Reading a Nanobody Interface on a Cupin Domain, One Edit at a Time

The target is a cupin from the Terrabacteria group, possibly one domain of a longer protein: MAGIESRNFDSPDETRTPDKTKVDVVRMGGTTVGRFAFEPGWKWSECVKPVAGTDSCQARHVGVVSSGRLAISHDDGTELEIGPGEAYIIEPGHDAWVVGDDGFVGYEFESPSAEMYAKPS
The starting binder is a nanobody, its residues counted straight along the chain: QVQLVESGGGLVQPGGSLRLSCAASGFISGVGILAWFRQAPGKEREGVSWLSLGIGFQTYVDSVKDRFTISRHNANNTVYLQMNMLKPEDTAIYYCAASRRWLGEPEPDEADYWGQGTQVTVSS

In silico complex, binder last:
């Protein structure tokens, strides 16, 4: 395995286009990165909930905002709006929606835990 | 902790249909993917279909595309795999899986919870 890997999101491993959404996914070893583009009017409870079937989004998100703004409402009653240059963690149990007319672009990251890499073979 | 129990396997003739069910006991915070895998005799376990709960899409391996449908019913916390136009090559143990990951296609080593499996046999 090379000590440096890079990927271009214009040549992704996967592209998904659910309602008002484009997700481009790249894999680099055990790390997965998604570029998310949401159209204006995107809202998880309207665009995703009918397919996912949960009362709220149960995924945990770690990411950064590239452009646009996203409002988040957590089931614990907290609310936050995030915008360009901000890093975020969104814990399970939330709804989210694009604010304004410019859409939203963000990048989200998933890596194996350090415990998985440290396990002897 | 998520516990997964599959049902609905059995013996079916080629061209037939089966619907597999996977009941999840207590939907656990942090699950982002529900998936079906299968393992044919003498082969590695392979992905069949998955449902992303984070962005709401359904994905299928090419060999089952247009024949299999993954779905989930919120009221009973159950994920289904509707299998139509079954072929002898679909014979395998089918496993329900759940992952705390939600991006991209899940690999077997990325699943956090597994069911016990249900046998599907397609033979003439």
């Amino acid at each position: 395995m090379a000590g440096i890997e890079s990927r271009n999101f214009d040549s992704p491993d996967e592209t998904r286009t659910p309602d008002k959404t484009k997700v481009d996914v790249v894999r680099m070893g055990g790390t997965t990165v998604g570029r998310f583009a949401f159209e204006p009017g995107w809202k998880w409870s309207e665009c995703v909930k009918p397919v996912a079937g949960t009362d709220s989004c149960q995924a945990r998100h770690v990411g950064v905002v590239s452009s646009g703004r996203l409002a988040i409402s957590h089931d614990d009653g907290t609310e936050l709006e995030i915008g360009p240059g901000e890093a975020y963690i969104i814990e399970p149990g939330h709804d989210a929606w694009v604010v304004g007319d410019d859409g939203f672009v963000g990048y989200e990251f998933e890596s194996p835990s350090a415990e998985m890499y440290a396990k002897p073979s | 902790q998520v516990q997964l129990v599959e049902s609905g396997g059995g013996l079916v003739q080629p061209g037939g249909s089966l619907r597999l069910s996977c009941a999840a006991s207590g939907f656990i915070s942090g699950v982002g993917i529900l998936a079906w895998f299968r393992q044919a005799p003498g082969k590695e376990r392979e992905g069949v279909s998955w449902l992303s709960l984070g962005i709401g899409f359904q994905t299928y391996v090419d060999s089952v595309k247009d024949r299999f449908t993954i779905s989930r019913h919120n009221a009973n916390n159950t994920v289904y795999l509707q299998m139509n136009m079954l072929k002898p090559e679909d014979t395998a143990i089918y496993y329900c899986a759940a992952s705390r990951r939600w991006l991209g296609e899940p690999e077997p080593d990325e699943a956090d919870y597994w069911g016990q499996g249900t046998q599907v046999t397609v033979s003439s």

Structures and outcomes alike are computed, not measured: each edit's effect comes from comparing how a structure prediction model scores the interfaces.

Trial 1. The edit is E105L, in the binder's CDR3 loop. In the starting design, the backbone of E105 hydrogen-bonds to target E14 and R27, while its negative side chain sits near the like charge of E14. The edited binder is predicted to bind far more weakly, and the model settles on no dependable arrangement, so there are no new contacts to read. A likely reason is that leucine brings a greasy side chain to a charged neighborhood and can offer it no hydrogen bond.

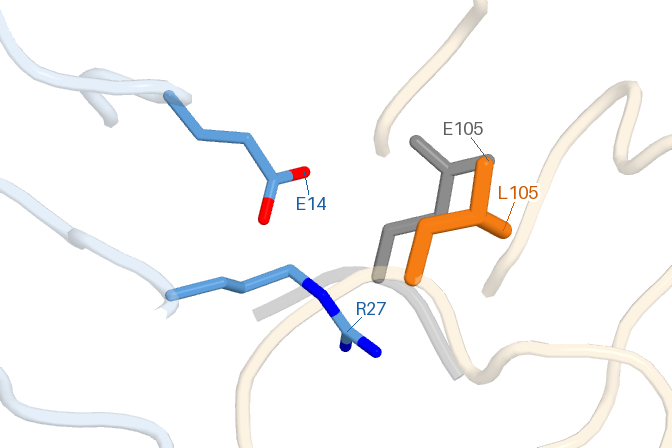
E105L, with the old side chain in gray, the new one in orange, and target residues E14 and R27 in blue. In every panel, a dashed line is a polar contact in that particular model; only those that persist from model to model count as bonds in the text.

Trial 2. The starting design is still the parent, and the edit is L103M, also in CDR3. L103 rests against target T32, F36, E108 and E110, and its backbone hydrogen-bonds to E110. With methionine there, the binder is predicted to bind far more weakly, again without a pose worth trusting. Leucine and methionine are both hydrophobic and similar in size, so the parent's contacts don't explain so large a drop.

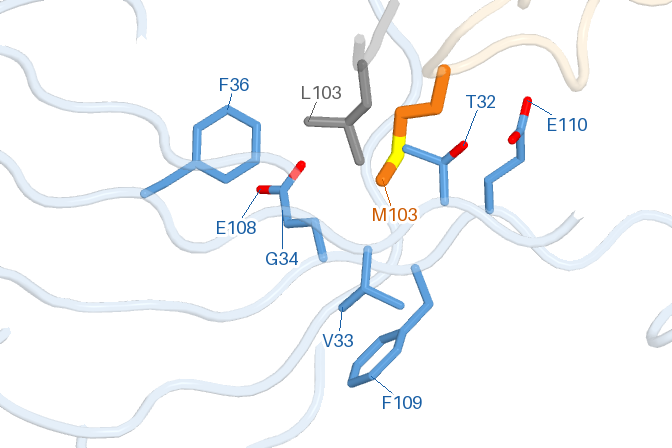
L103M beside target residues T32, V33, G34, F36, E108, F109 and E110.

Trial 3. Two edits are made to the same parent: L53S in CDR2 and R101N in CDR3. L53 lies against target A52. The side chain of R101 hydrogen-bonds to the backbone of G30 and touches E110, though it also sits near the like charge of R27. The pair is predicted to bind far more weakly, with no reliable pose. Together the edits remove a hydrophobic side chain and a long, positively charged one, either of which could matter; this trial can't say which does.

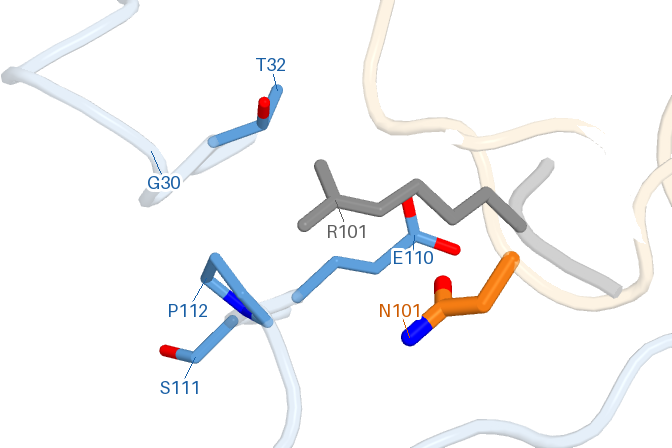
R101N laid onto the earlier design's pose, near target residues G30, T32, E110, S111 and P112.

Trial 4. The edit is E105S, returning to the CDR3 position whose backbone bonds to target E14 and R27 and whose acidic side chain sits close to E14. This version is predicted to bind more tightly, and it becomes the parent. The backbone bond to E14 remains, the one to R27 is no longer seen, and the serine side chain hydrogen-bonds to E14 and R16. Nearby, L103 now also touches V33. The gain probably reflects the removal of a negative charge from beside E14, with a small polar group in its place.

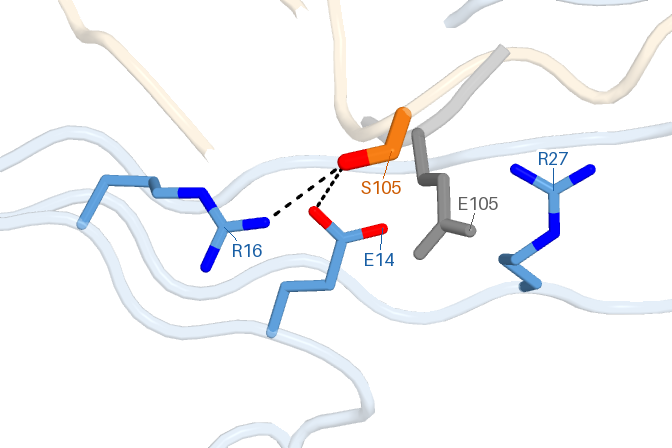
E105S with target residues E14, R16 and R27.

Trial 5. On the parent carrying S105, the edit is I55M, in CDR2. I55 rests against target R16, P18 and V23. The methionine version is predicted to bind more weakly, so I55 stays. M55 touches T21 and F36 instead of the three earlier partners. Both side chains are hydrophobic, so the loss is more likely about shape and which neighbors are reached than about polarity.

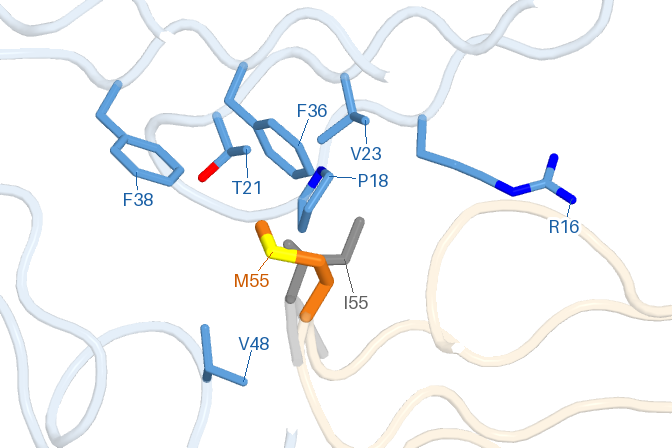
I55M among target residues R16, P18, T21, V23, F36, F38 and V48.

Trial 6. Two edits go in together: V31I in CDR1 and W102S in CDR3. V31 lies at the edge of contact with target Q58 and A59. W102 is far more engaged, its broad aromatic side chain lying against F36, A59, H61 and E108 while its backbone hydrogen-bonds to E110. The double edit is predicted to bind more tightly, and both changes are carried forward. I31 remains at the margin. S102 gives up the aromatic contacts, keeps the backbone bond to E110 and adds a side-chain hydrogen bond to the same residue. A small polar group may suit acidic E110, but the two edits were never separated, so neither can be given the credit.

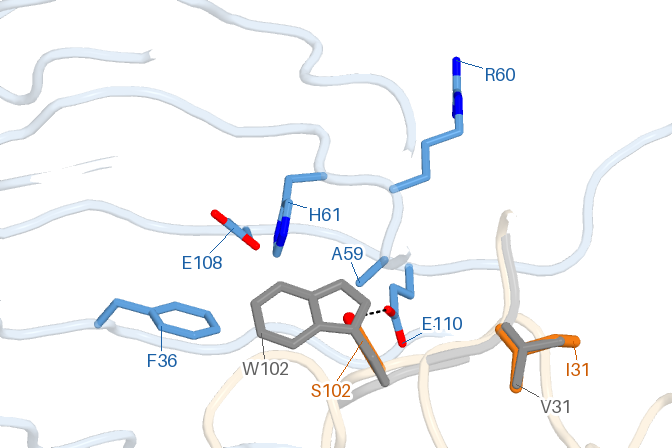
W102S and V31I with target residues F36, A59, R60, H61, E108 and E110.

Trial 7. The parent now holds I31, S102 and S105, and the edits are L53W in CDR2 and L103M in CDR3. L53 touches target A52; L103 lies against T32, V33, G34, F36 and E110, with a backbone hydrogen bond to E110. The pair is predicted to bind more weakly. W53 still touches only A52, despite its size. M103 reaches the same residues as before plus V25 and E108, but elsewhere I28 loses Q58, and I55 loses R16 and P18. Those losses may outweigh what M103 gains, though the trial doesn't separate the edits.

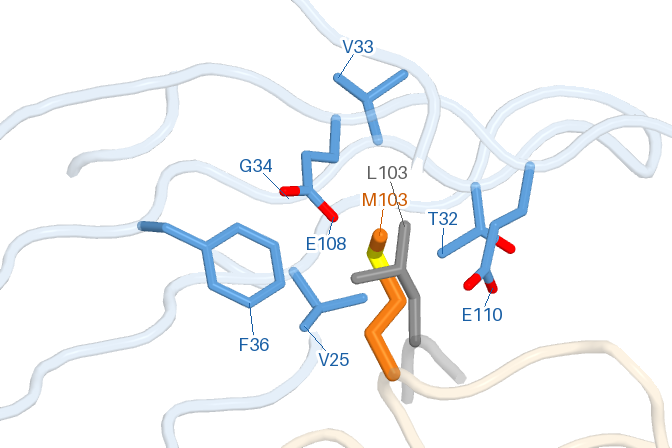
L103M beside target residues V25, T32, V33, G34, F36, E108 and E110.

Trial 8. On the same parent, the edit is L103K. The leucine being replaced lies against target T32, V33, G34, F36 and E110. Lysine here is predicted to bind far more weakly, and no dependable pose emerges. The likely problem is a positive charge placed against a largely hydrophobic surface; having acidic E110 nearby evidently doesn't make up for it.

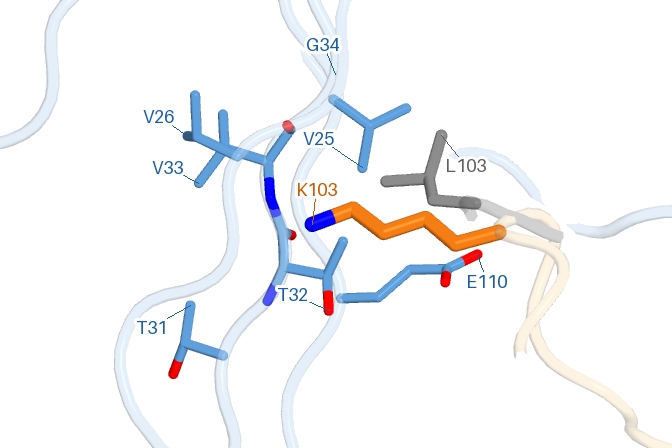
L103K laid onto the earlier design's pose, near target residues V25, V26, T31, T32, V33, G34 and E110.

Trial 9. The edit is S105N. In the parent, the backbone of S105 hydrogen-bonds to target E14 and its side chain to E14 and R16. The result is predicted to bind about as tightly as the parent, which is kept. N105 retains the backbone bond to E14 and the side-chain bond to R16, but not the side-chain bond to E14. In CDR2, I55 loses R16 and P18, and F57 loses T17. Asparagine is also small, polar and uncharged, which probably explains why it serves nearly as well.

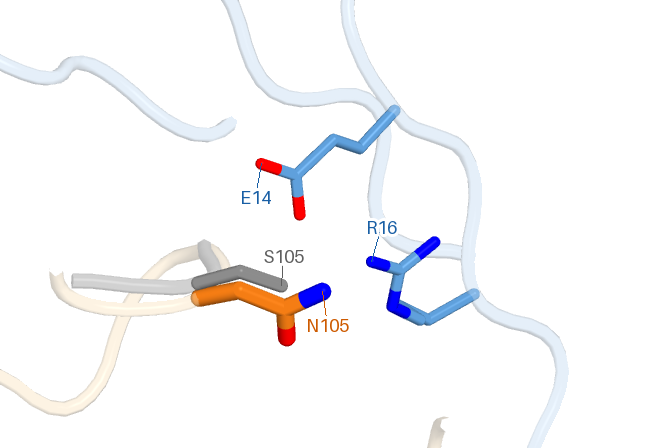
S105N with target residues E14 and R16.

Trial 10. Two edits are tried: G54F in CDR2 and A111I in CDR3. The backbone of G54 hydrogen-bonds to target W44, while A111 has no steady contact with the target. The double edit is predicted to bind more weakly. F54 finds hydrophobic company in V25 and F36, along with T32 and G34, yet the whole binder sits differently, and I111 still touches nothing steadily. A bulky ring in place of a glycine may force that shift, but the trial can't rule out a part played by A111I.

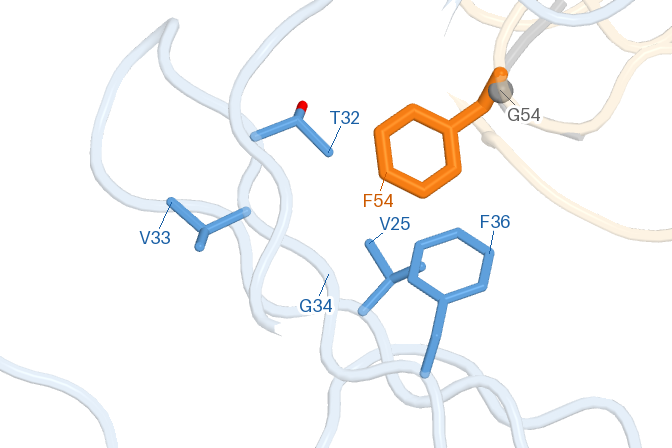
G54F, with the old binder laid onto the new pose, near target residues V25, T32, V33, G34 and F36.

Trial 11. The edit is L53Q, at the CDR2 position that rests against target A52. It is predicted to leave binding essentially unchanged, and the parent stays. Q53 still touches A52, and its backbone now hydrogen-bonds to W44, while I28 loses Q58, I55 loses R16 and F57 loses T17. With a single small partner in A52, this position seems to have no strong need for a greasy side chain.

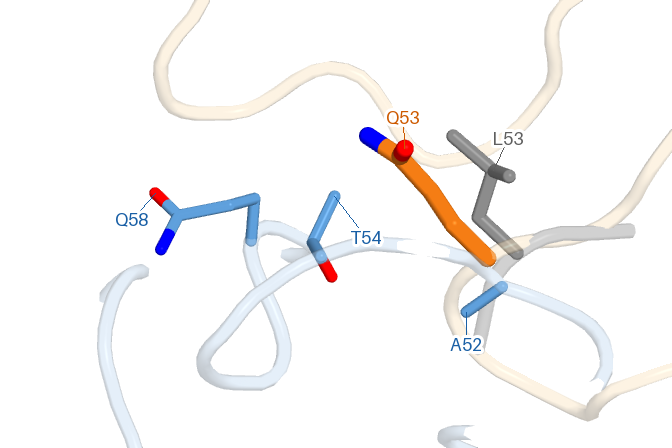
L53Q beside target residues A52, T54 and Q58.

Trial 12. The edit is L103M alone, on the parent with I31, S102 and S105. L103 lies against target T32, V33, G34, F36 and E110. The edited binder is predicted to bind more tightly and becomes the parent. M103 keeps those partners and adds V25 and E108, although I55 loses R16 and F57 loses T17. Methionine's longer side chain probably covers more of the patch. The same edit fails badly on the starting design, so its value depends on its surroundings, in a way the contacts don't explain. It also does worse when paired with L53W on this very parent, which points to W53 as the burden in trial 7.

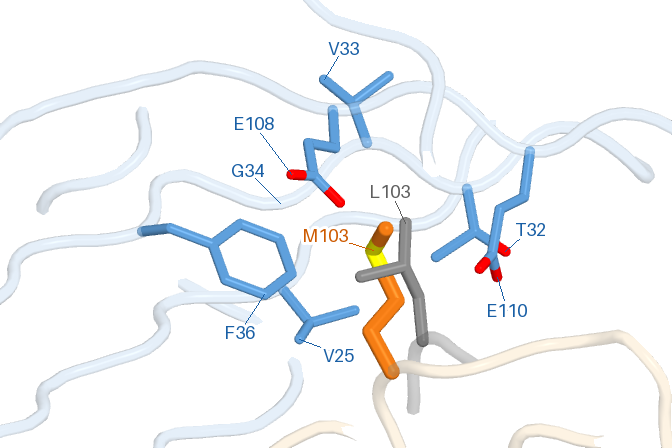
L103M with target residues V25, T32, V33, G34, F36, E108 and E110.

Trial 13. The edits are S29F in CDR1 and M103F in CDR3. S29 only grazes target Q58 and P92, while M103 lies against V25, T32, V33, G34, F36, E108 and E110. The pair is predicted to bind more weakly. F103 touches the same seven residues as M103, whereas F29 has no steady contact. I55 regains R16, but T59 loses its contact with R16, and R72 loses its hydrogen bond to the backbone of A52. A large aromatic side chain with nothing to rest on at position 29 is one plausible cost, still to be separated from the change at 103.

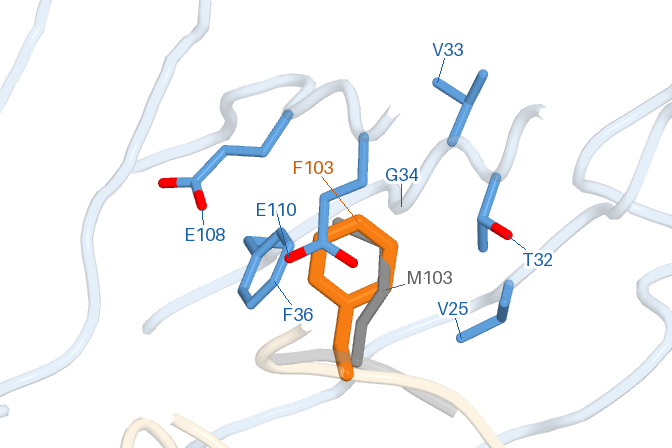
M103F beside target residues V25, T32, V33, G34, F36, E108 and E110.

Trial 14. The edit is S105K. The backbone of S105 hydrogen-bonds to target E14 and R27, and its side chain to E14 and R16. Lysine is predicted to bind far more weakly, with no trustworthy pose. It could in principle attract E14, but it also brings a positive charge toward R16 and R27, and that repulsion probably dominates.

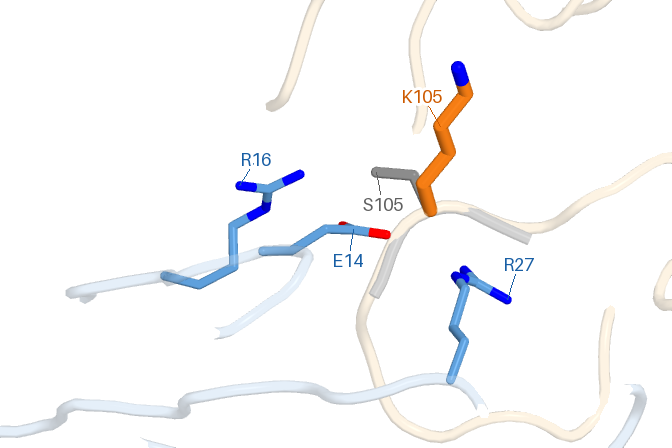
S105K laid onto the earlier design's pose, near target residues E14, R16 and R27.

Trial 15. The edit is S105R, replacing the same serine and its bonds to target E14, R16 and R27. Arginine, too, is predicted to bind far more weakly, and the model again offers no reliable pose. The reasoning for lysine applies here: a long, positively charged side chain is a poor match for a spot beside two arginines.

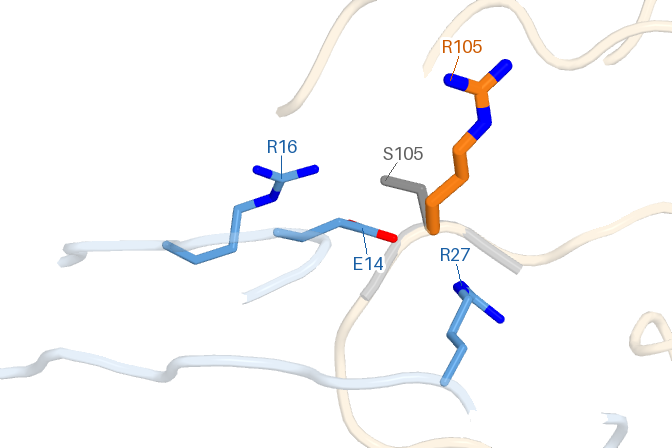
S105R laid onto the earlier design's pose, near target residues E14, R16 and R27.

Trial 16. Two edits are made: S29G in CDR1 and G56S in CDR2. S29 grazes target Q58 and P92; G56 comes just within reach of P18, V48 and V51. The pair is predicted to bind far more weakly. G29 stays at the margin, and S56 now presses on V48 and V51, while Q58 of the binder loses V51 and S105 loses its side-chain bond to R16. A polar side chain against two valines may be unwelcome, but the edits aren't separated, and such modest contact changes don't fully explain so large a drop.

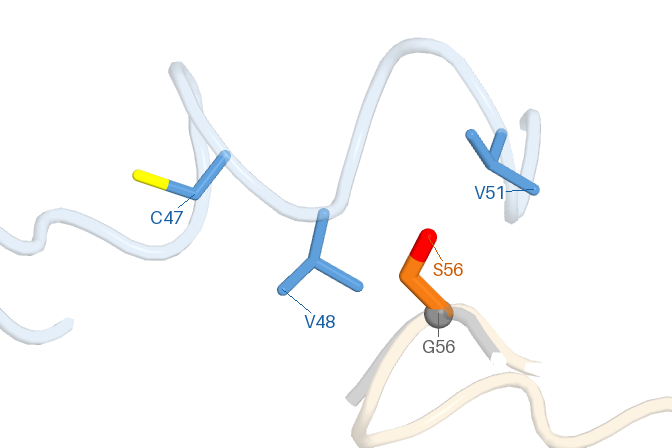
G56S with target residues C47, V48 and V51.

Trial 17. The edit is M103F alone. M103 lies against target V25, T32, V33, G34, F36, E108 and E110. Phenylalanine is predicted to bind about as tightly, and the parent is kept. F103 touches the same seven residues, so either hydrophobic side chain appears to fill the patch. This also suggests that S29F accounts for most of the loss in trial 13.

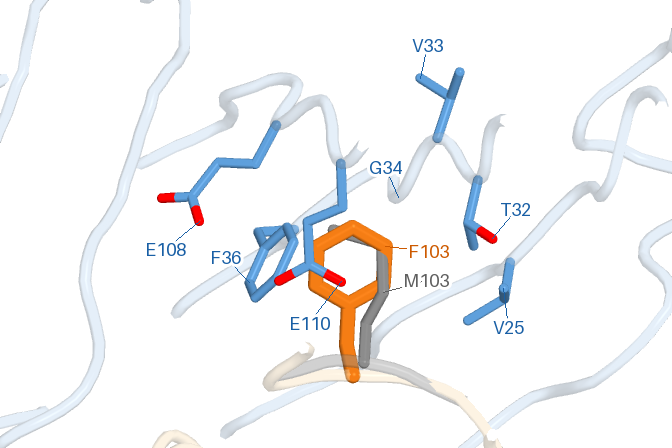
M103F among target residues V25, T32, V33, G34, F36, E108 and E110.

The best design is therefore the one from trial 12, which carries V31I, W102S, L103M and E105S and is predicted to bind far more tightly than the starting design: QVQLVESGGGLVQPGGSLRLSCAASGFISGIGILAWFRQAPGKEREGVSWLSLGIGFQTYVDSVKDRFTISRHNANNTVYLQMNMLKPEDTAIYYCAASRRSMGSPEPDEADYWGQGTQVTVSS

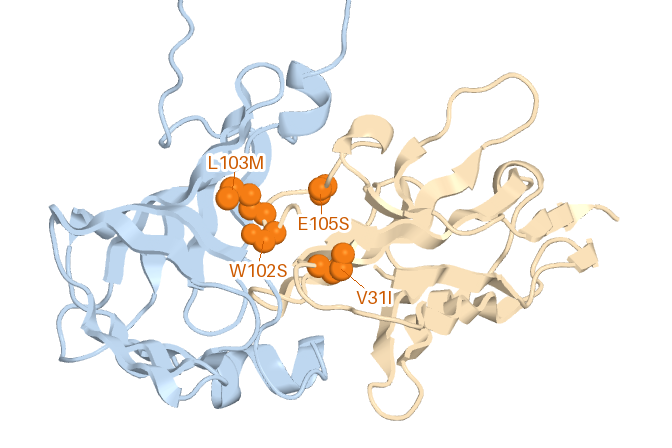
The whole final complex, with the target in pale blue, the binder in pale orange, and the side chains that differ from the start as orange spheres.

What does this target want from a binder? The predictions favor a CDR3 that matches two different surfaces. Position 103 faces the patch around target V25, V33 and F36 and calls for a sizeable hydrophobic side chain: methionine and phenylalanine do equally well, leucine less well, and lysine very badly. Position 105 sits among target E14, R16 and R27 and favors a small, polar, uncharged residue, serine or asparagine; leucine, lysine and arginine are all best avoided, and glutamate is weaker than serine. At 102, serine beside target E110 is favored over tryptophan, though only as tested together with V31I.

In CDR2, isoleucine is preferred to methionine at 55, near target P18 and V23. Position 53 accepts leucine or glutamine, while tryptophan there looks costly. The glycines at 54 and 56 are best left alone, with some doubt, since each was changed only alongside another residue. Bulk at 29 also appears unhelpful. Finally, R72, N74 and the binder's own E110, which forms a salt bridge with target R27, contribute contacts in the final model but were never edited, so their importance remains untested.